Substitutions in a minibinder against UDP-2,3-diacylglucosamine hydrolase

The target was UDP-2,3-diacylglucosamine hydrolase, represented by this sequence: MQRFFIADIHLNDNEPVITTGFLAFIEKLPESCELYILGDLFDYWIGDDEYSSLHQKIAGALSDLSRRGINVFFIHGNRDFLIGQHFAEQCQMQILPELSLIDKKSSPLLVLHGDLLCTDDKSYQKFRRKMHNHWLQRLFLMLPMMIRRKIANKLRGESQQYNSRKSEKIMDVNQQAVSTMMQQFQAHTMIHGHTHKPAIHSFKINNIEVKRMVLGAWHDGINFIFQDSQGRFQLYLLSLNINELITTFDQSILNKA

The starting minibinder was: DYDEDALRKLVRDQLKEQEGKNPDDDYALYRAYNELMEKGYENGYTKEQIEDVIVLEFEELLQ

The predicted pose of the binder on its target:
């Protein structure tokens, strides 16, 4: 089984180059692989009932993957935690628990968005617990669309005329939180996003070698983690240049299939 | 000009009244919103005032 892991695409109407890169990426995916989207597919989400031509285009493209035997899995991020079952069905993707184990019986792989690991940011963790409160989510979703937009814009610190991705400061993960979580799930491999600091970290927990692999944000380029059929992982950090994506798939990934 | 603190309390109390009463029933949630707006109007507030306070109360709940 070949697997692809992405996160922090932050699709939005103001950056069509990211949308183009995303569509090119999913077009190159080999048949019968798995795609894991570890959150923040969209820059924000205020309900499955919001009409957006971007949302429909992405849902159509993801839905087409099922005809190629590609299974798509989604974990909520901090920007799109309100993606619900209606949109997931449009995409033909499965929403996973926020902490998910893959290959539980052989080589457990822990996947998550990653914001849970940023425990040094206590005010964010308090906000996060509220974001994941089902009752508050349902109350928010009962509001008229215009009011939901006003709330979302105010929480992002945006004025009516201004939108900036760079206003958000992202703290790195706490290493003790990482170690505790990997031990709790008995996982020697972890993949997450959120921090926008792509890298592969190798270290020891109780003399056992473990890996934490971090996905980057797509405003910095097309990036993903590939797991080949032998279970080996590789992090790819590409530009938003579609020719580089095609060359990488043809020379490095599809030759391994 | 209006008593924002009084309206914020009214909105907060109405939101709390829904806690534990609302199953996964979209119609009940829609009625809860309409009842909140009616309570606001009955106490002399405008639509804009109530909506602005709803924004403030949700921001506070999530902060």
């Amino acid at each position: 089984m070949q697997r692809f892991f992405i996160a922090d695409i932050h699709l939005n109407d103001n950056e069509p180059v990211i949308t183009t890169g995303f569509l090119a990426f999913i077009e190159k995916l080999p048949e019968s692989c798995e795609l894991y989207i570890l959150g923040d597919l969209f820059d924000y989400w205020i309900g499955d009932d919001e009409y957006s031509s971007l949302h429909q285009k992405i849902a159509g493209a993801l839905s087409d993957l099922s005809r190629r035997g590609i299974n798509v899995f989604f974990i909520h991020g901090n920007r799109d935690f309100l993606i619900g079952q209606h949109f997931a069905e449009q995409c033909q993707m499965q929403i996973l628990p926020e902490l998910s184990l893959i290959d539980k019986k052989s080589s457990p792989l822990l996947v998550l968005h990653g914001d849970l690991l940023c425990t040094d940011d206590k005010s964010y963790q308090k906000f996060r617990r509220k974001m994941h409160n089902h009752w508050l989510q349902r109350l928010f979703l009962m509001l008229p669309m215009m009011i939901r937009r006003k709330i979302a814009n105010k929480l992002r610190g945006e004025s009516q005329q201004y939108n900036s991705r760079k206003s958000e400061k992202i703290m790195d993960v706490n290493q003790q939180a990482v170690s505790t979580m990997m031990q709790q799930f008995q996982a020697h491999t972890m993949i997450h996003g959120h921090t926008h600091k792509p890298a592969i970290h190798s270290f020891k927990i109780n003399n056992i070698e473990v890996k934490r692999m971090v996905l980057g944000a797509w405003h910095d380029g097309i990036n993903f983690i590939f797991q080949d059929s032998q279970g080996r992982f590789q992090l790819y950090l590409l530009s938003l240049n579609i020719n580089e994506l095609i060359t990488t798939f043809d020379q490095s990934i599809l030759n391994k299939a | 000009d209006y008593d924002e603190d009084a309206l914020r309390k009214l909105v907060r109390d109405q939101l709390k009244e829904q806690e534990g009463k609302n199953p996964d029933d979209d119609y009940a949630l829609y009625r809860a919103y309409n009842e909140l707006m009616e309570k606001g109007y009955e106490n002399g507030y405008t639509k804009e005032q109530i909506e602005d306070v709803i924004v403030l109360e949700f921001e506070e709940l999530l902060q």

All structures were computer models, and the effects on binding were predicted from them rather than measured.

1. The first variant combined p.Asp24Pro, p.Asp26Glu and p.Glu51Arg. In the starting binder, loop residue Asp24 grazed target His134 and Arg138, Asp26 in helix 2 formed a salt bridge with that arginine, and Glu51 in helix 3 lay against target Ile147. When it came to predicted binding, this variant was far worse, and the starting design remained the incumbent. No reliable pose emerged. An arginine may have been unwelcome near this positively charged surface, but its effect could not be separated from the others.

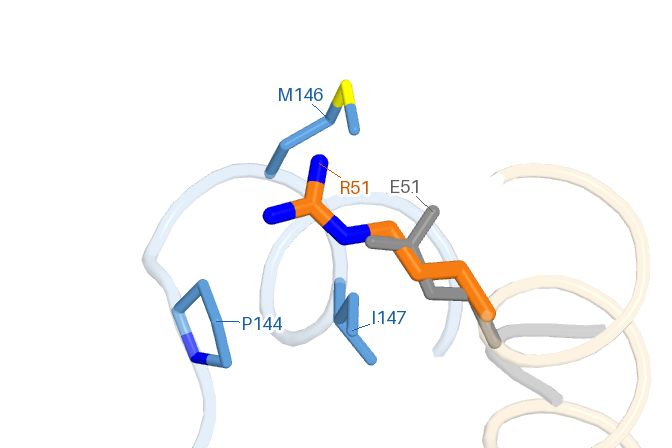
Binder p.Glu51Arg beside target Pro144, Met146 and Ile147, with the old side chain gray, the new one orange and target residues blue. Only one of the repeated predictions is pictured each time, with dashes for its possible hydrogen bonds; a bond that most other predictions lack is treated as absent in the text.

2. The substitution p.Leu61Gln altered a helix 3 residue whose backbone was hydrogen-bonded to target Lys130. Grafting it onto the incumbent loosened the predicted grip, and it was dropped. The variant could not be placed with confidence. Because glutamine offers the same backbone groups, the loss probably involved leucine's nonpolar side chain.

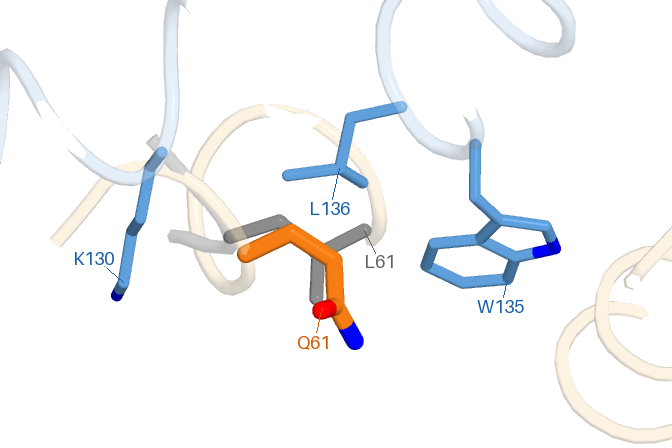
Binder p.Leu61Gln with target Lys130, Trp135 and Leu136.

3. Next came p.Glu19Leu, p.Leu29Tyr and p.Leu61Val. Binder Glu19 in helix 1 had rested on target Trp135, Leu29 in helix 2 on target Arg138 and Met142, and Leu61 had bonded to target Lys130. Predicted binding with these substitutions worsened, and the incumbent stood. Leu19 shifted to target Leu136 and Leu139, Tyr29 added target Trp135 and Leu139, and Val61 kept the backbone bond while reaching target Leu136. These broader contacts did not explain the loss.

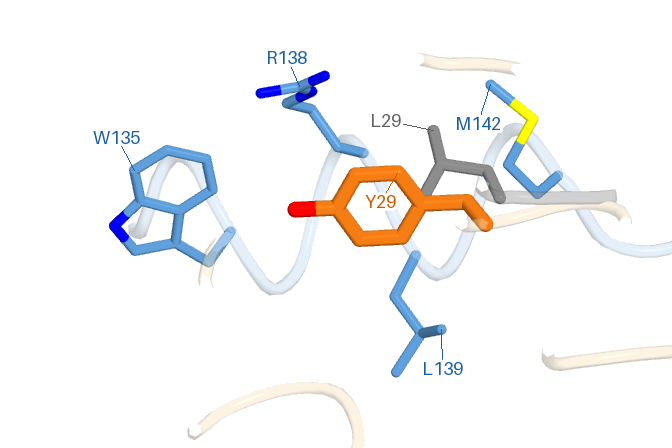
Binder p.Leu29Tyr with target Trp135, Arg138, Leu139 and Met142.

4. This variant carried p.Leu15Val, p.Tyr33Ile, p.Asp52Glu and p.Glu59Ala. Binder Leu15 had brushed target Trp135, Leu139 and Met142, and Tyr33 had covered target Leu143, Pro144 and Ile147. In helix 3, Asp52 had skimmed target Lys150, and Glu59 had formed a salt bridge with target Lys154. With all four applied, modelled binding was reduced, and none was kept. Val15 settled on target Trp135 and Leu139, Ile33 moved to target Leu139 and Met142, Glu52 found no lasting partner, and Ala59 met target Lys154 and Leu155. Losing the tyrosine's coverage was one plausible cause.

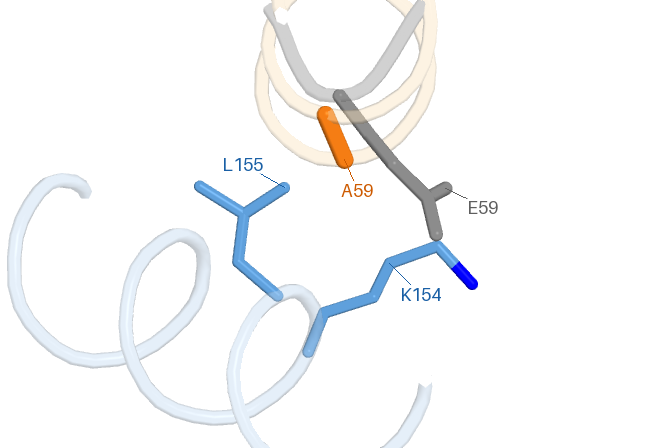
Binder p.Glu59Ala with target Lys154 and Leu155.

5. The substitutions p.Asp26Pro, p.Tyr33Trp, p.Ile54Met and p.Gln63Asn were made together. Binder Asp26 had paired with target Arg138, Tyr33 had covered target Leu143, Pro144 and Ile147, Ile54 had shared that leucine, and terminal Gln63 had grazed target Lys126 and Lys130. Assessed for binding, the variant was predicted to hold less strongly than the incumbent and was set aside. Its pose was uncertain. Proline may have disturbed helix 2, or tryptophan may have crowded its site, but neither change was isolated.

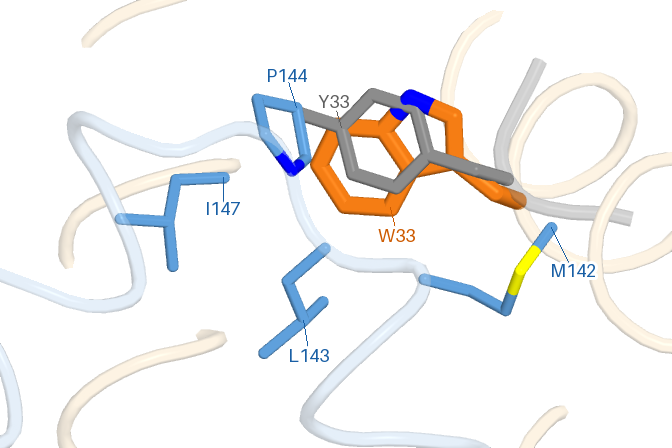
Binder p.Tyr33Trp with target Met142, Leu143, Pro144 and Ile147.

6. Three side chains were shortened by p.Gln18Asn, p.Glu51Asp and p.Gln63Ser. Binder Gln18 in helix 1 had lightly touched target Trp135 and Leu139, Glu51 had leaned on target Ile147, and Gln63 had skimmed target Lys126 and Lys130. Had the incumbent taken these on, the expected result would have been weaker binding, so it stayed unchanged. No dependable pose was available to explain this. Since charge and polarity were preserved, reduced reach or the poorer helix-forming tendency of asparagine and aspartate may have mattered.

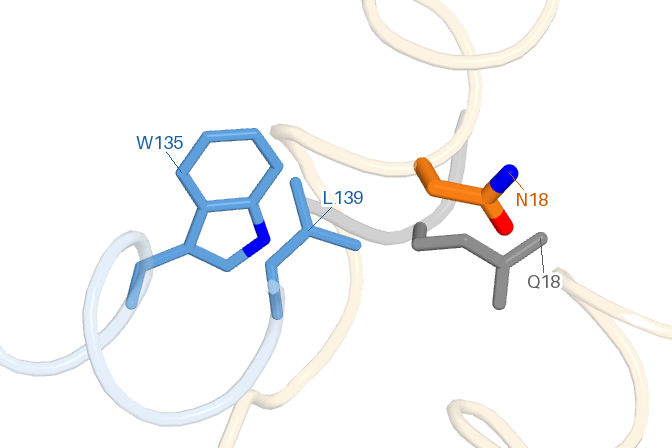
Binder p.Gln18Asn with target Trp135 and Leu139.

7. Another variant joined p.Glu19Leu, p.Leu29Pro and p.Glu51Asp. Binder Glu19 had contacted target Trp135, Leu29 target Arg138 and Met142, and Glu51 target Ile147. As for binding, the prediction got worse, and the incumbent was retained. The model gave no trustworthy placement. Proline lacks the amide hydrogen needed within a helix, which made position 29 a reasonable suspect, although the other substitutions could have contributed.

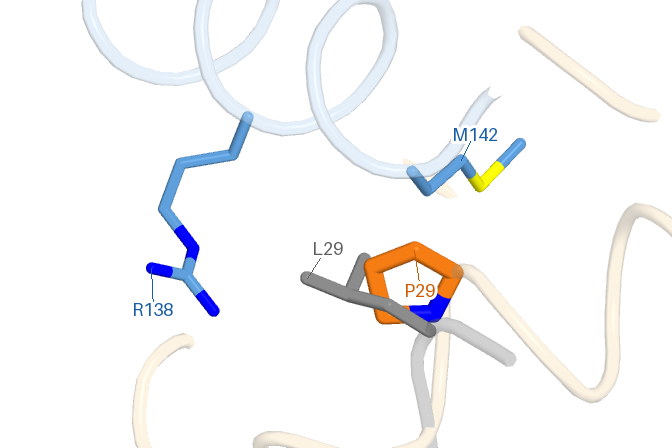
Binder p.Leu29Pro with target Arg138 and Met142, the variant superimposed on the earlier design's pose.

8. The single substitution p.Glu19Ile replaced the helix 1 glutamate that lay against target Trp135. Grafting it onto the incumbent left the predicted grip about the same, and it was not adopted. Ile19 made only glancing contact with the tryptophan. The negative charge therefore seemed dispensable, while nonpolar character alone brought no evident benefit.

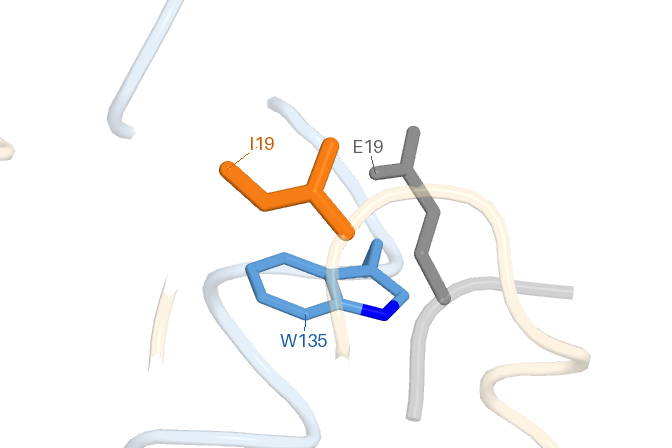
Binder p.Glu19Ile with target Trp135.

9. This variant comprised p.Asp24Asn, p.Glu51Asn, p.Phe58Leu and p.Leu61His. Binder Phe58 in helix 3 had nestled among target Leu139, Phe140, Leu143 and Ile151. Binder Asp24 had grazed target His134 and Arg138, Glu51 had met target Ile147, and Leu61 had bonded to target Lys130. Computed binding with this set worsened greatly, and it was discarded. No pose could be assigned confidently. Leucine may have underfilled the hydrophobic site of the phenyl ring, though the accompanying changes prevented a firm attribution.

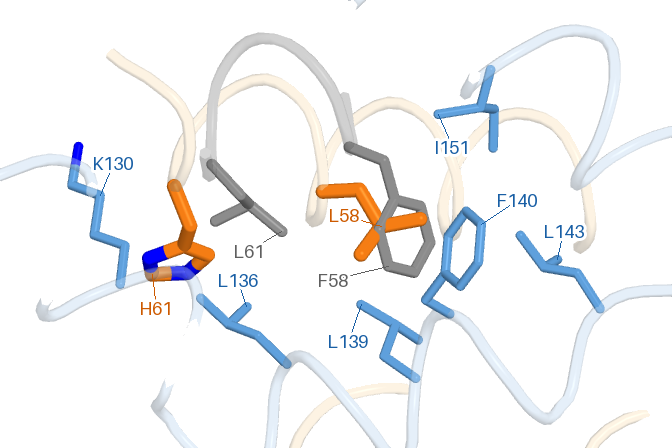
Binder p.Phe58Leu and p.Leu61His with target Lys130, Leu136, Leu139, Phe140, Leu143 and Ile151.

10. Helix 3 received p.Ile54Phe, p.Leu56Ser and p.Glu59Asp. Binder Ile54 had rested on target Leu143, while Leu56 had brushed target Lys154 and Glu59 had both lain along that lysine and paired with its charge. With these applied, predicted binding was reduced, and the incumbent remained. The bound arrangement was unresolved. Crowding by phenylalanine was conceivable, as was weakening of the helix by serine and aspartate.

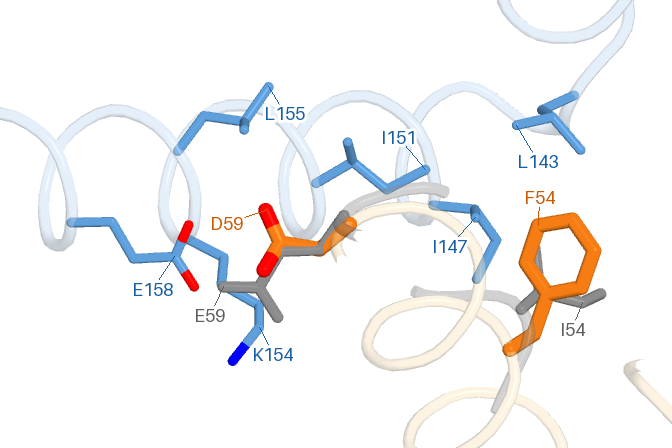
Binder p.Glu59Asp and p.Ile54Phe with target Leu143, Ile147, Ile151, Lys154, Leu155 and Glu158.

11. Here p.Tyr33Ile was tested alone, replacing the helix 2 ring that spanned target Leu143, Pro144 and Ile147. When its binding was assessed, the variant was predicted to bind less strongly than the incumbent and was rejected. Ile33 touched target Met142 and Leu143 but no longer Pro144 or Ile147. Binder Glu51 and Asp52 gained salt bridges to target Lys150, which apparently could not compensate for the loss of the broad aromatic face.

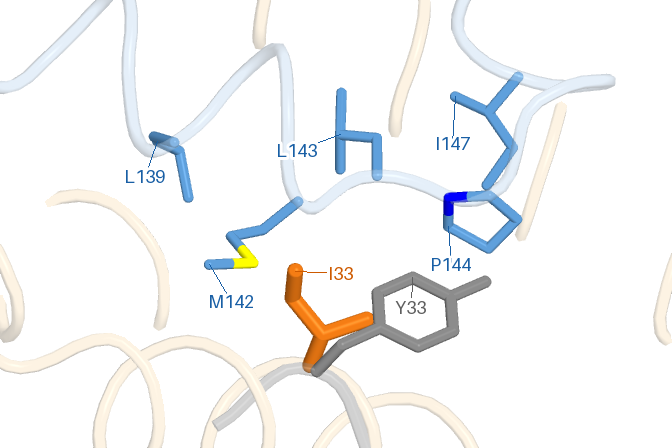
Binder p.Tyr33Ile with target Leu139, Met142, Leu143, Pro144 and Ile147.

12. The substitution p.Leu15Val shortened a helix 1 residue in marginal contact with target Trp135, Leu139 and Met142. Had the incumbent taken it on, the expected result would have been essentially no change in binding, so leucine stayed. Val15 only grazed target Leu139, and binder Asp24 gained a hydrogen bond to target His134. Trimming such a lightly engaged side chain seemed to cost little.

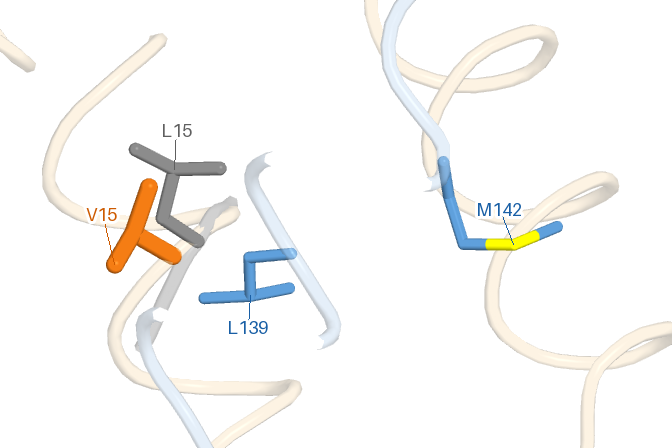
Binder p.Leu15Val with target Leu139 and Met142.

13. Next came p.Glu19Met, p.Gly20Tyr and p.Glu59Leu. Binder Glu19 had rested on target Trp135, loop residue Gly20 had skimmed the same ring, and Glu59 had formed its salt bridge with target Lys154. When it came to predicted binding, this variant was better, and it became the incumbent. Met19 met target Leu136, Tyr20 had no persistent contact, and Leu59 lay against target Lys154 and Leu155. Leucine plausibly suited the lysine's hydrocarbon stem and its nonpolar neighbour, as flexible methionine may have suited target Leu136. The gain could be credited only to the group.

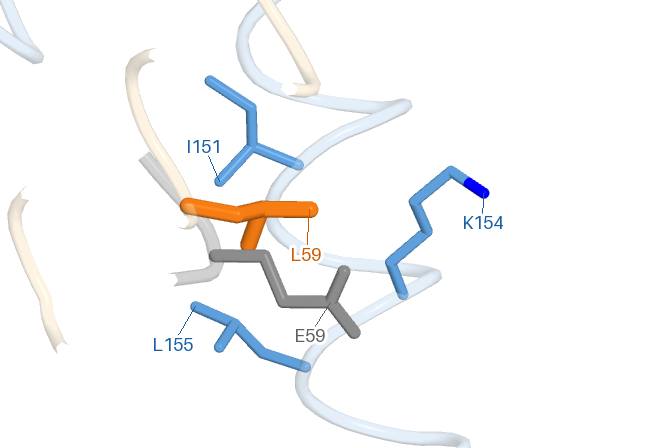
Binder p.Glu59Leu with target Ile151, Lys154 and Leu155.

14. The new incumbent received p.Leu15Val, p.Met19Trp, p.Asn22Leu and p.Glu51Leu. Its Leu15 had pressed on target Leu139, Met19 on target Leu136 and Glu51 on target Ile147, while loop residue Asn22 had grazed target Trp135. Grafting on this set loosened the modelled grip, and it was dropped. Trp19 switched to target Leu139, which Val15 now scarcely reached. Leu22 had no regular partner, Leu51 kept target Ile147, and binder Pro23 lost its contacts with target Trp135 and Arg138. The bulky tryptophan may have displaced the adjoining loop, although it was not tested alone.

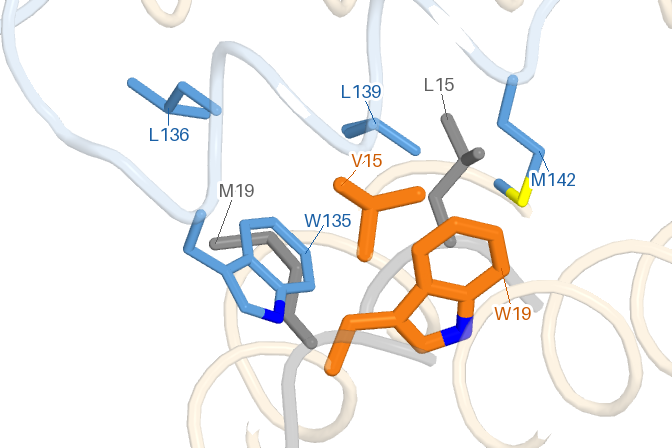
Binder p.Met19Trp and p.Leu15Val with target Trp135, Leu136, Leu139 and Met142.

15. The single substitution p.Leu15Phe enlarged the helix 1 side chain resting on target Leu139. Predicted binding with it improved, and the variant became the incumbent. Phe15 kept the same partner, and binder Leu29 regained a contact with target Arg138 that had lapsed in variant 13. The ring probably filled the space over target Leu139 more completely. Since valine had earlier matched leucine, the benefit may have depended on aromatic shape as well as size.

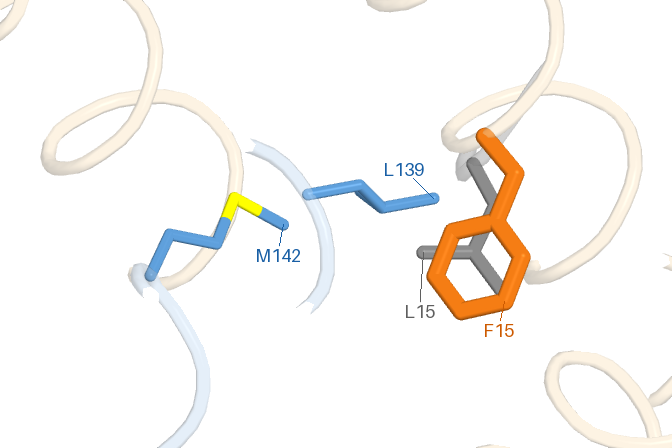
Binder p.Leu15Phe with target Leu139 and Met142.

16. This variant combined p.Asp1Ser, p.Leu10Ile, p.Pro23Asp and p.Asp26Met. Binder Asp1 and Leu10 had made no sustained target contact. Loop residue Pro23 had lain against target His134 and Trp135, with a backbone hydrogen bond to target Arg138, the salt-bridge partner of binder Asp26. With these applied, predicted binding was greatly enhanced, and all four were kept. Asp23 preserved the backbone bond, while Ser1, Ile10 and Met26 had no stable target partners. Binder Gln18 gained a backbone hydrogen bond to target Arg138 and contact with target Met142, and Met19 reached target Leu139. The new side chains' contacts did not explain the gain, which may have arisen indirectly from a reseating of helix 1.

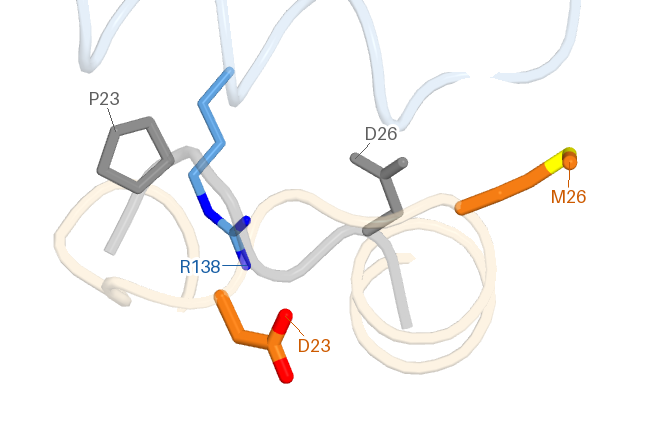
Binder p.Pro23Asp and p.Asp26Met with target Arg138, the old binder superimposed on the new pose.

Variant 16 was the best design overall, with a confidently modelled interface and far better predicted binding than the start. It carried p.Asp1Ser, p.Leu10Ile, p.Leu15Phe, p.Glu19Met, p.Gly20Tyr, p.Pro23Asp, p.Asp26Met and p.Glu59Leu.

Its sequence was: SYDEDALRKIVRDQFKEQMYKNDDDMYALYRAYNELMEKGYENGYTKEQIEDVIVLEFLELLQ

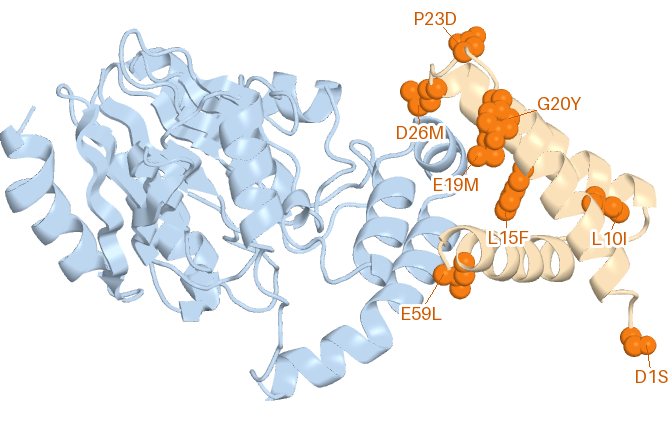
The whole final complex, with the target pale blue, the binder pale orange and side chains that differ from the start as orange spheres.

The predictions favored a binder that covered the target's hydrophobic helical surface with aromatic rings: Phe15 on target Leu139, Tyr33 across target Leu143, Pro144 and Ile147, and Phe58 among target Leu139, Phe140 and Ile151. Single substitutions supported the first two, whereas the case for Phe58 rested on its contacts and one combined variant. Nonpolar binder side chains surrounded them, namely Met19, Leu29, Ile54, Val55, Leu59, Leu61 and Leu62.

At the rim, the favored design engaged target Arg138 through backbone hydrogen bonds from Gln18 and Asp23 and a salt bridge from Asp24. Binder Leu61 and Gln63 made backbone bonds to target Lys130, and Tyr20 came to rest on target Trp135. The original salt bridges from binder positions 26 and 59 were dispensable in the combinations that installed methionine and leucine there.

The predictions argued most directly against isoleucine at binder position 33 and glutamine at 61. Less certainly, because the changes came in groups, they disfavored proline in helix 2, tryptophan at 19 or 33, a smaller residue at 58, and the replacements tried for Glu51 and Ile54. Overall, they favored well-fitted nonpolar side chains on intact helices, with polar contacts to target Arg138 and Lys130 preserved.